The target is Fumarase D from Shimwellia blattae: MAEKYVTLSSSEKGGHMDYRNHPLFPEMCRVIGQVVLEIHEFGLAPKSLVIAGMLRTTLAGKQHQLAPETRAAMEMAITLMAPPPDEAP

The starting binder is a nanobody, numbered sequentially along its chain: QVQLQESGGGLVQAGGSLRLSCAASGSISSIYVLTWYRQAPGKQREWVATMSSSGGKFYASSVEGRFTLSRDNAKNTVYLQMNSLKPEDTAVYYCNLLQRRREYWGQGTQVTVSS

Modelled complex:
Amino acid sequence: MAEKYVTLSSSEKGGHMDYRNHPLFPEMCRVIGQVVLEIHEFGLAPKSLVIAGMLRTTLAGKQHQLAPETRAAMEMAITLMAPPPDEAP
Amino acid sequence: QVQLQESGGGLVQAGGSLRLSCAASGSISSIYVLTWYRQAPGKQREWVATMSSSGGKFYASSVEGRFTLSRDNAKNTVYLQMNSLKPEDTAVYYCNLLQRRREYWGQGTQVTVSS
């Protein structure tokens, strides 16, 4: 029983960030992995902004070719990778 | 930044209906994920339903067919229509917004379903 014990954050500032239990998590991991490999093939580092940018481009160009779960998973990935509004360089 | 406010909870008899609202204020991104969770006393928080910014709608098996998501973009509000309510739906319902590497929670609204 205890071998599956997970440390949970319960801090007030964090609402919990347990997106690992979100139903879109497996598909999100799959699409991020695909994008990381594509970035690698271009000879680039898989930085958060590059990942988010490629996902946005895919959504803009292939939206109707994607399953609804895949589109939502890409949107979730973007929400995790895009900077907060006040983190502009 | 963003504030979320749930409303529409209350006491209802089994078989009845309620419509919850999650109204968002502040800067709403064109890319977001909005999720309804619920938590009953003494239980862990449970995923109920998710709406993505492209309009995808996903439901937990325990509520599928009974609960329906919708939204009014002019009001920055997402709705959860809850039909055929059961006593086991009794919980505090929370809305959650993920956008731009931030997570926002509402204060919760109580739903109580009596038999």
């Amino acid at each position: 029983m205890a071998e599956k014990y997970v440390t949970l954050s319960s801090s007030e500032k964090g609402g919990h960030m347990d997106y690992r239990n979100h139903p879109l998590f497996p598909e999100m991991c799959r699409v991020i992995g695909q994008v990381v490999l594509e970035i690698h093939e271009f000879g680039l580092a898989p930085k958060s902004l590059v990942i988010a940018g490629m996902l946005r481009t895919t959504l803009a160009g292939k939206q109707h070719q994607l399953a609804p779960e895949t589109r939502a998973a890409m949107e979730m990935a973007i929400t995790l990778m895009a900077p907060p509004p006040d983190e502009a360089p | 930044q963003v504030q979320l406010q749930e409303s529409g909870g209350g006491l209802v008899q089994a078989g009845g209906s309620l419509r919850l609202s999650c109204a968002a204020s502040g800067s709403i991104s064109s890319i977001y994920v909005l999720t309804w969770y619920r938590q009953a006393p003494g239980k862990q928080r449970e995923w109920v339903a998710t709406m993505s910014s492209s309009g995808g709608k996903f439901y937990a098996s325990s509520v599928e067919g009974r609960f329906t998501l919708s939204r009014d973009n002019a009001k920055n509000t997402v709705y959860l229509q809850m039909n055929s309510l059961k006593p086991e739906d009794t919980a505090v319902y929370y809305c959650n917004l993920l956008q731009r590497r931030r997570e926002y929670w509402g204060q919760g609204t109580q739903v109580t379903v009596s038999s």

None of these binders has been made or assayed, so every structure and binding effect here is a prediction.

What does L98Y do in the binder's CDR3?

Prediction: The substitution is computed to be favorable, and the variant becomes the parent sequence. Leucine packs only against the target's M76, whereas tyrosine also reaches M17 and H22 and hydrogen-bonds to the D18 backbone. The pose shifts: binder V2 and Q3 gain hydrogen bonds to target E12, while binder T50 loses its bond to target H22. A larger ring with a polar tip seems to suit this partly polar site.

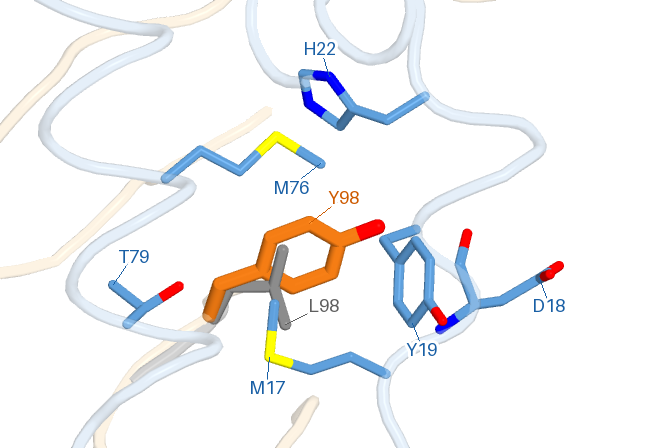
L98Y near target M17, D18, H22 and M76, with the old binder overlaid on the new pose, the old side chain gray, the new one orange and target residues blue. In every panel, a dashed line is a polar contact in that particular model; the description keeps to bonds found in a majority of the models.

How does E103G, further along CDR3, fare?

Prediction: It is computed to be strongly unfavorable, leaving no reliable binding pose. In the parent sequence, E103 pairs backbones with target G15, packs against M17 and hydrogen-bonds to the D18 backbone. Glycine removes the side chain and may also loosen the loop.

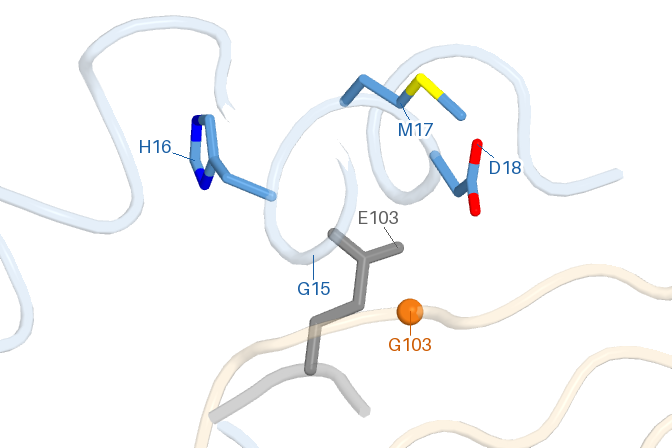
E103G beside target G15, H16, M17 and D18.

What about G56K in CDR2?

Prediction: This step is computed to be very unfavorable, and the binder cannot be placed with confidence. Glycine only grazes the target's R71. A long, positive lysine may crowd that spot or repel the arginine.

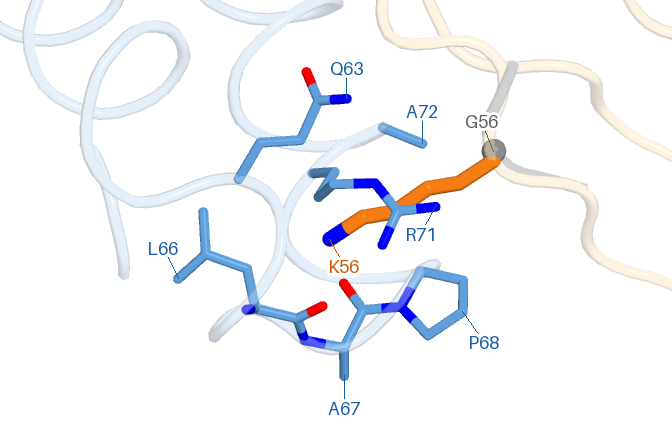
G56K overlaid on the parent pose near target P68, R71 and A72.

What follows from V33Y in CDR1?

Prediction: The change is computed to be highly unfavorable, with no dependable complex emerging. Valine rests against M76 on a target helix, where a tyrosine ring probably lacks room.

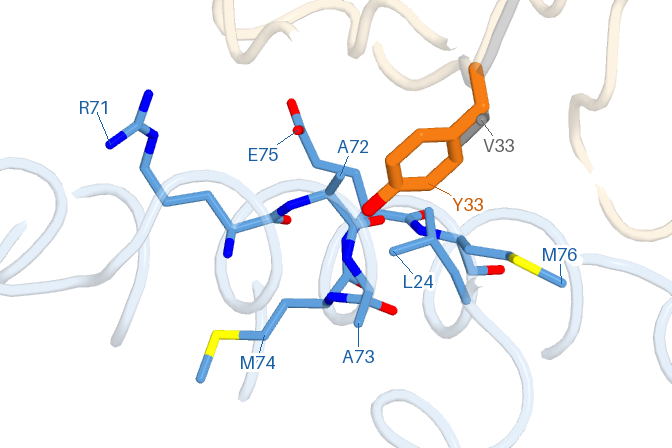
V33Y overlaid on the parent pose near target A72, E75 and M76.

How does the binder respond to F58L in CDR2?

Prediction: F58L is computed to be favorable and is carried forward. Phenylalanine packs against target E69; leucine keeps that contact and adds L24, perhaps because a branched hydrophobic side chain fits better than a flat ring. Elsewhere, binder I31 and R100 pick up target P84 and P83, while binder R101 and R102 leave target P84 and P85.

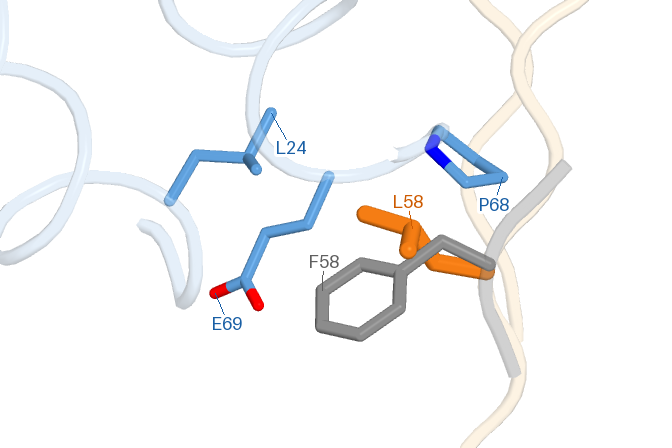
F58L beside target L24, P68 and E69.

What is the effect of T35R, at the end of CDR1?

Prediction: The effect is computed to be strongly unfavorable, and no convincing pose is found. Threonine hydrogen-bonds to the target's H22, and arginine is probably too long for such a close approach.

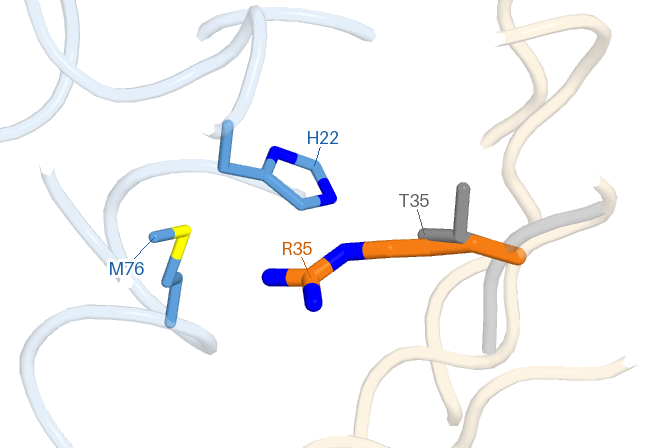
T35R overlaid on the parent pose near target H22 and M76.

Back in CDR3, what does E103T do?

Prediction: It is computed to be very unfavorable. Threonine preserves the backbone pairing with target G15 and the packing on M17, but the hydrogen bond to the D18 backbone disappears, as does the one binder Y98 makes there. Glutamate's longer polar reach appears to matter.

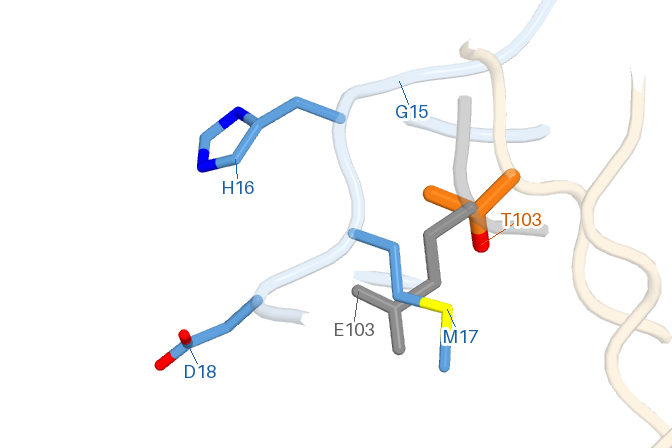
E103T beside target G15, M17 and D18.

And R102D, next door in the same loop?

Prediction: This substitution is computed to be highly unfavorable, leaving the binder's placement uncertain. Arginine lies against target G14 and hydrogen-bonds to its backbone. Aspartate is shorter, oppositely charged and ill suited to donating a hydrogen bond.

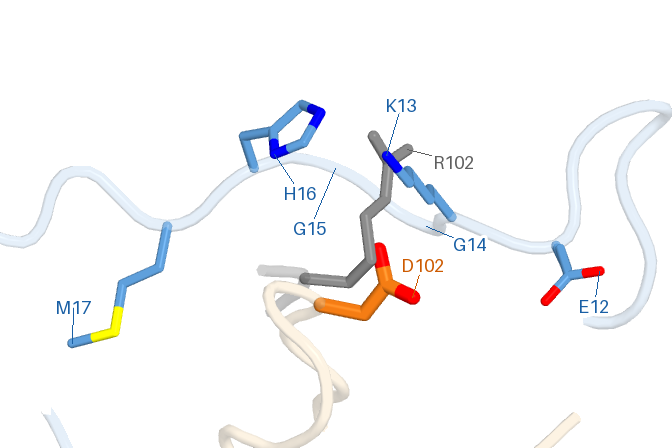
R102D near target E12, K13, G14 and G15.

What happens with R101P in CDR3?

Prediction: Proline is computed to be strongly unfavorable, and no reliable pose results. R101 pairs backbones with target T79, hydrogen-bonds to the backbones of L80 and M81, and packs against L80 and P83. Proline has neither a backbone NH nor arginine's hydrogen-bonding tip, so it probably cannot grip this helix end.

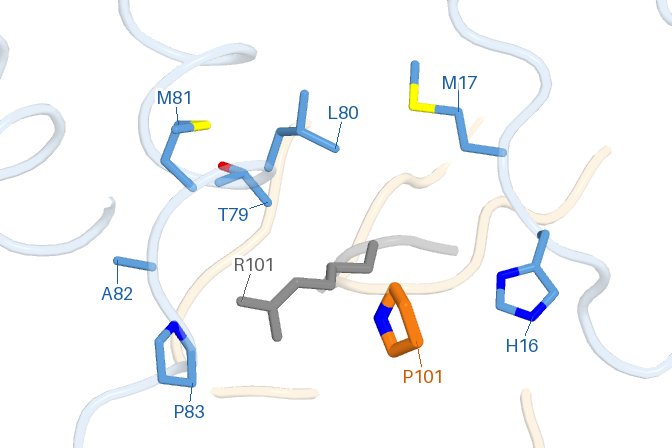
R101P near target T79, L80, M81 and P83.

How does R102E compare with the parent sequence?

Prediction: It is computed to be very unfavorable. Arginine's hydrogen bond and packing at target G14 give way to faint contacts with G15, H16, M17 and P85, and binder Y104 loses target K13. Added length evidently does not rescue an acidic side chain here.

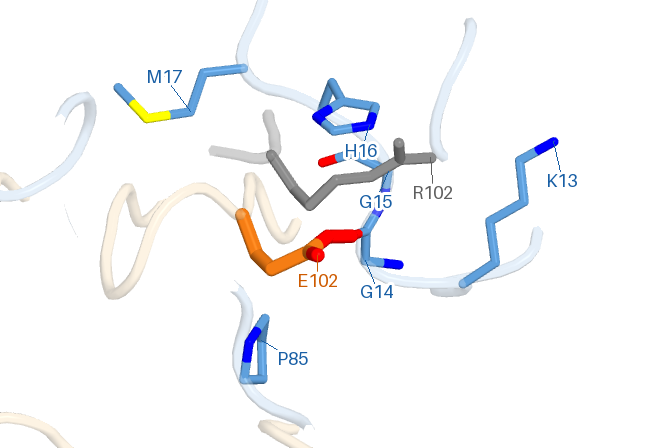
R102E near target G14, G15, H16, M17 and P85.

What does R102I do at that position?

Prediction: This too is computed to be highly unfavorable, with no trustworthy pose. Isoleucine is uncharged, so negative charge cannot be the whole explanation for the losses at this position. All three replacements lack arginine's long hydrogen-bond donor, the likely requirement for holding target G14.

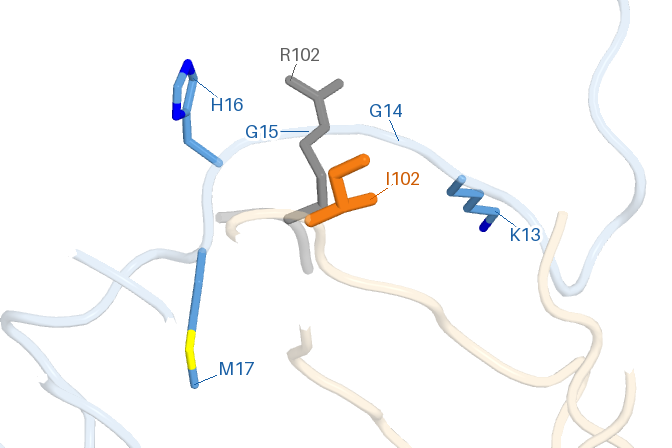
R102I near target K13, G14 and G15.

What comes of Y98I in CDR3?

Prediction: The step is computed to be strongly unfavorable. Isoleucine keeps only target M17, giving up H22, M76 and the hydrogen bond to the D18 backbone; binder E103 loses its bond there too. Together with the original leucine, this suggests that aliphatic side chains cannot span the site as tyrosine does.

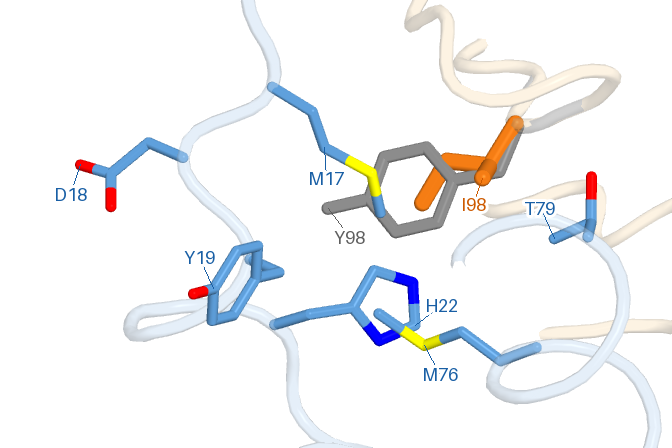
Y98I near target M17, D18, H22 and M76.

How does T35V play out in CDR1?

Prediction: It is computed to be very unfavorable. Valine has nearly threonine's shape and packs against target H22, but cannot hydrogen-bond to it. Binder T50 takes up a bond to H22, apparently without compensating, and binder Y98 loses its packing there.

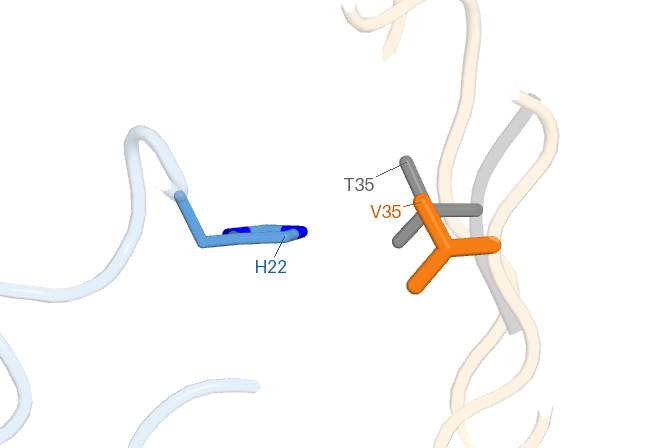
T35V beside target H22.

And what about T35S?

Prediction: Serine is computed to be about neutral, so the parent sequence retains threonine. Both hydrogen-bond to target H22. Read alongside valine and arginine, this suggests that a small side chain with a hydroxyl is what counts, while the methyl group is dispensable.

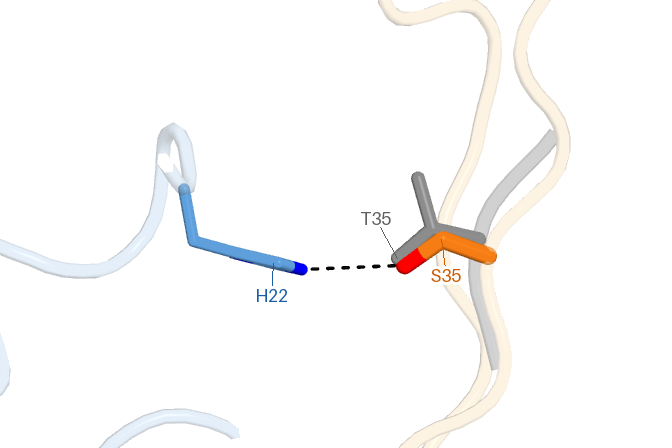
T35S beside target H22.

What does S52F do in CDR2?

Prediction: Phenylalanine is computed to be highly unfavorable, and the complex is no longer modelled with confidence. Serine sits against target A72 and hydrogen-bonds to E75. The ring removes the hydroxyl and probably crowds the helix.

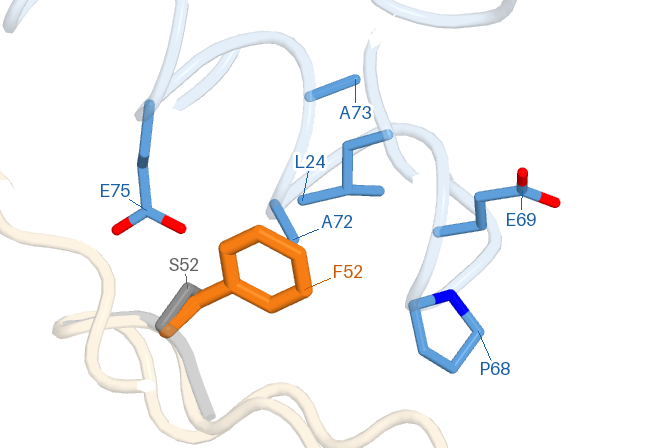
S52F overlaid on the parent pose near target A72, A73 and E75.

How does G56A fare in the same loop?

Prediction: The substitution is computed to be favorable and joins the parent sequence. Glycine merely brushes target P68 and R71, while alanine packs against both, and binder L58 also gains P68. One methyl group seems to fill a small gap.

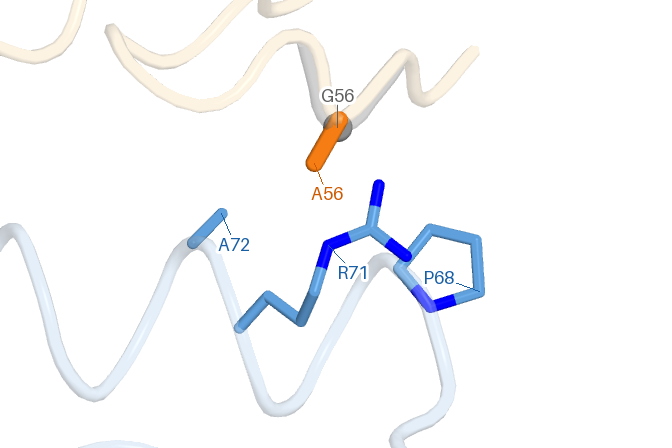
G56A beside target P68, R71 and A72.

From there, what is the effect of A56R?

Prediction: It is computed to be strongly unfavorable, yielding no dependable pose. Arginine replaces the methyl that rests on target P68 and R71. As with lysine, either bulk or positive charge could be responsible; these variants do not separate the two.

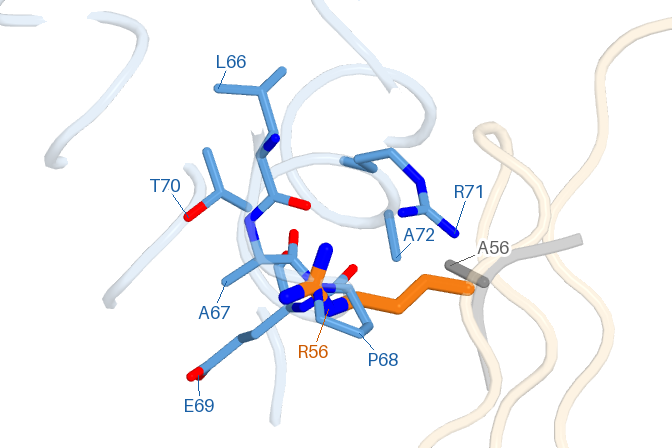
A56R overlaid on the parent pose near target P68, R71 and A72.

What does E103L do in CDR3?

Prediction: Leucine is computed to be very unfavorable. It packs against target D18 but forfeits glutamate's hydrogen bonds to the G15 and D18 backbones and its contact with M17. Binder Q1, V2 and Q3 also lose contacts with target E12. Hydrophobic bulk seems a poor replacement for those polar links.

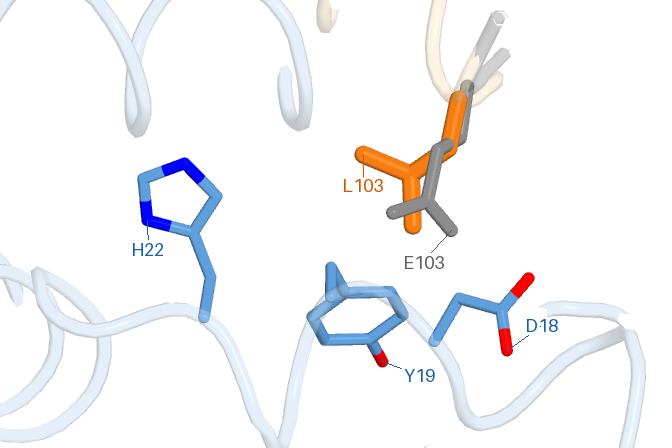
E103L near target D18, Y19 and H22, with the old binder overlaid on the new pose.

The best design is L98Y+F58L+G56A, computed to be far more favorable than the starting binder and to have a confidently modelled interface: QVQLQESGGGLVQAGGSLRLSCAASGSISSIYVLTWYRQAPGKQREWVATMSSSGAKLYASSVEGRFTLSRDNAKNTVYLQMNSLKPEDTAVYYCNLYQRRREYWGQGTQVTVSS

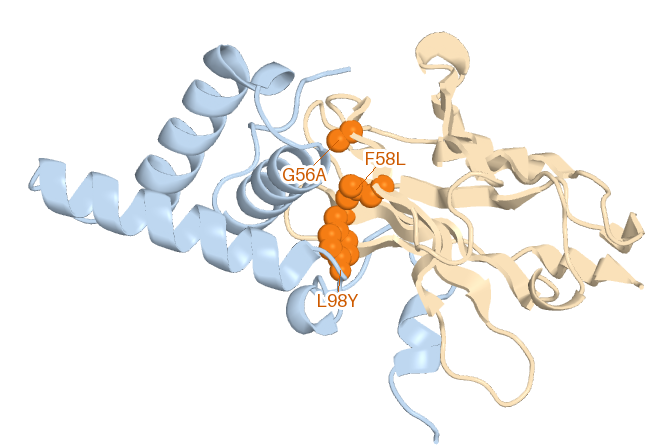
The final complex, with the target pale blue, the binder pale orange and the side chains that differ from the start as orange spheres.

What, then, does this target want from a binder?

The predictions favor a CDR3 that hydrogen-bonds to the target's exposed backbone. Binder Y98 spans target M17, H22 and M76 while bonding to D18. Binder R101 holds the helix end at target T79 to M81, R102 binds the target's loop at K13 and G14, and E103 links to target G15 and D18. The binder's first three residues add contacts with target E12, though they were never varied.

In CDR1 and CDR2, the predictions favor compact side chains. Binder position 35 suits threonine or serine, for target H22. Valine suits position 33, against target E75 and M76, and serine suits position 52, bonding to target E75 alongside the unvaried binder S53 and S54. Alanine at 56 and leucine at 58 cover the patch formed by target L24, P68, E69 and R71.

The predictions disfavor large aromatic rings at binder positions 33 and 52, long positive side chains at 35 and 56, proline at 101, and replacements that strip the hydrogen-bonding groups from 35, 98, 102 or 103.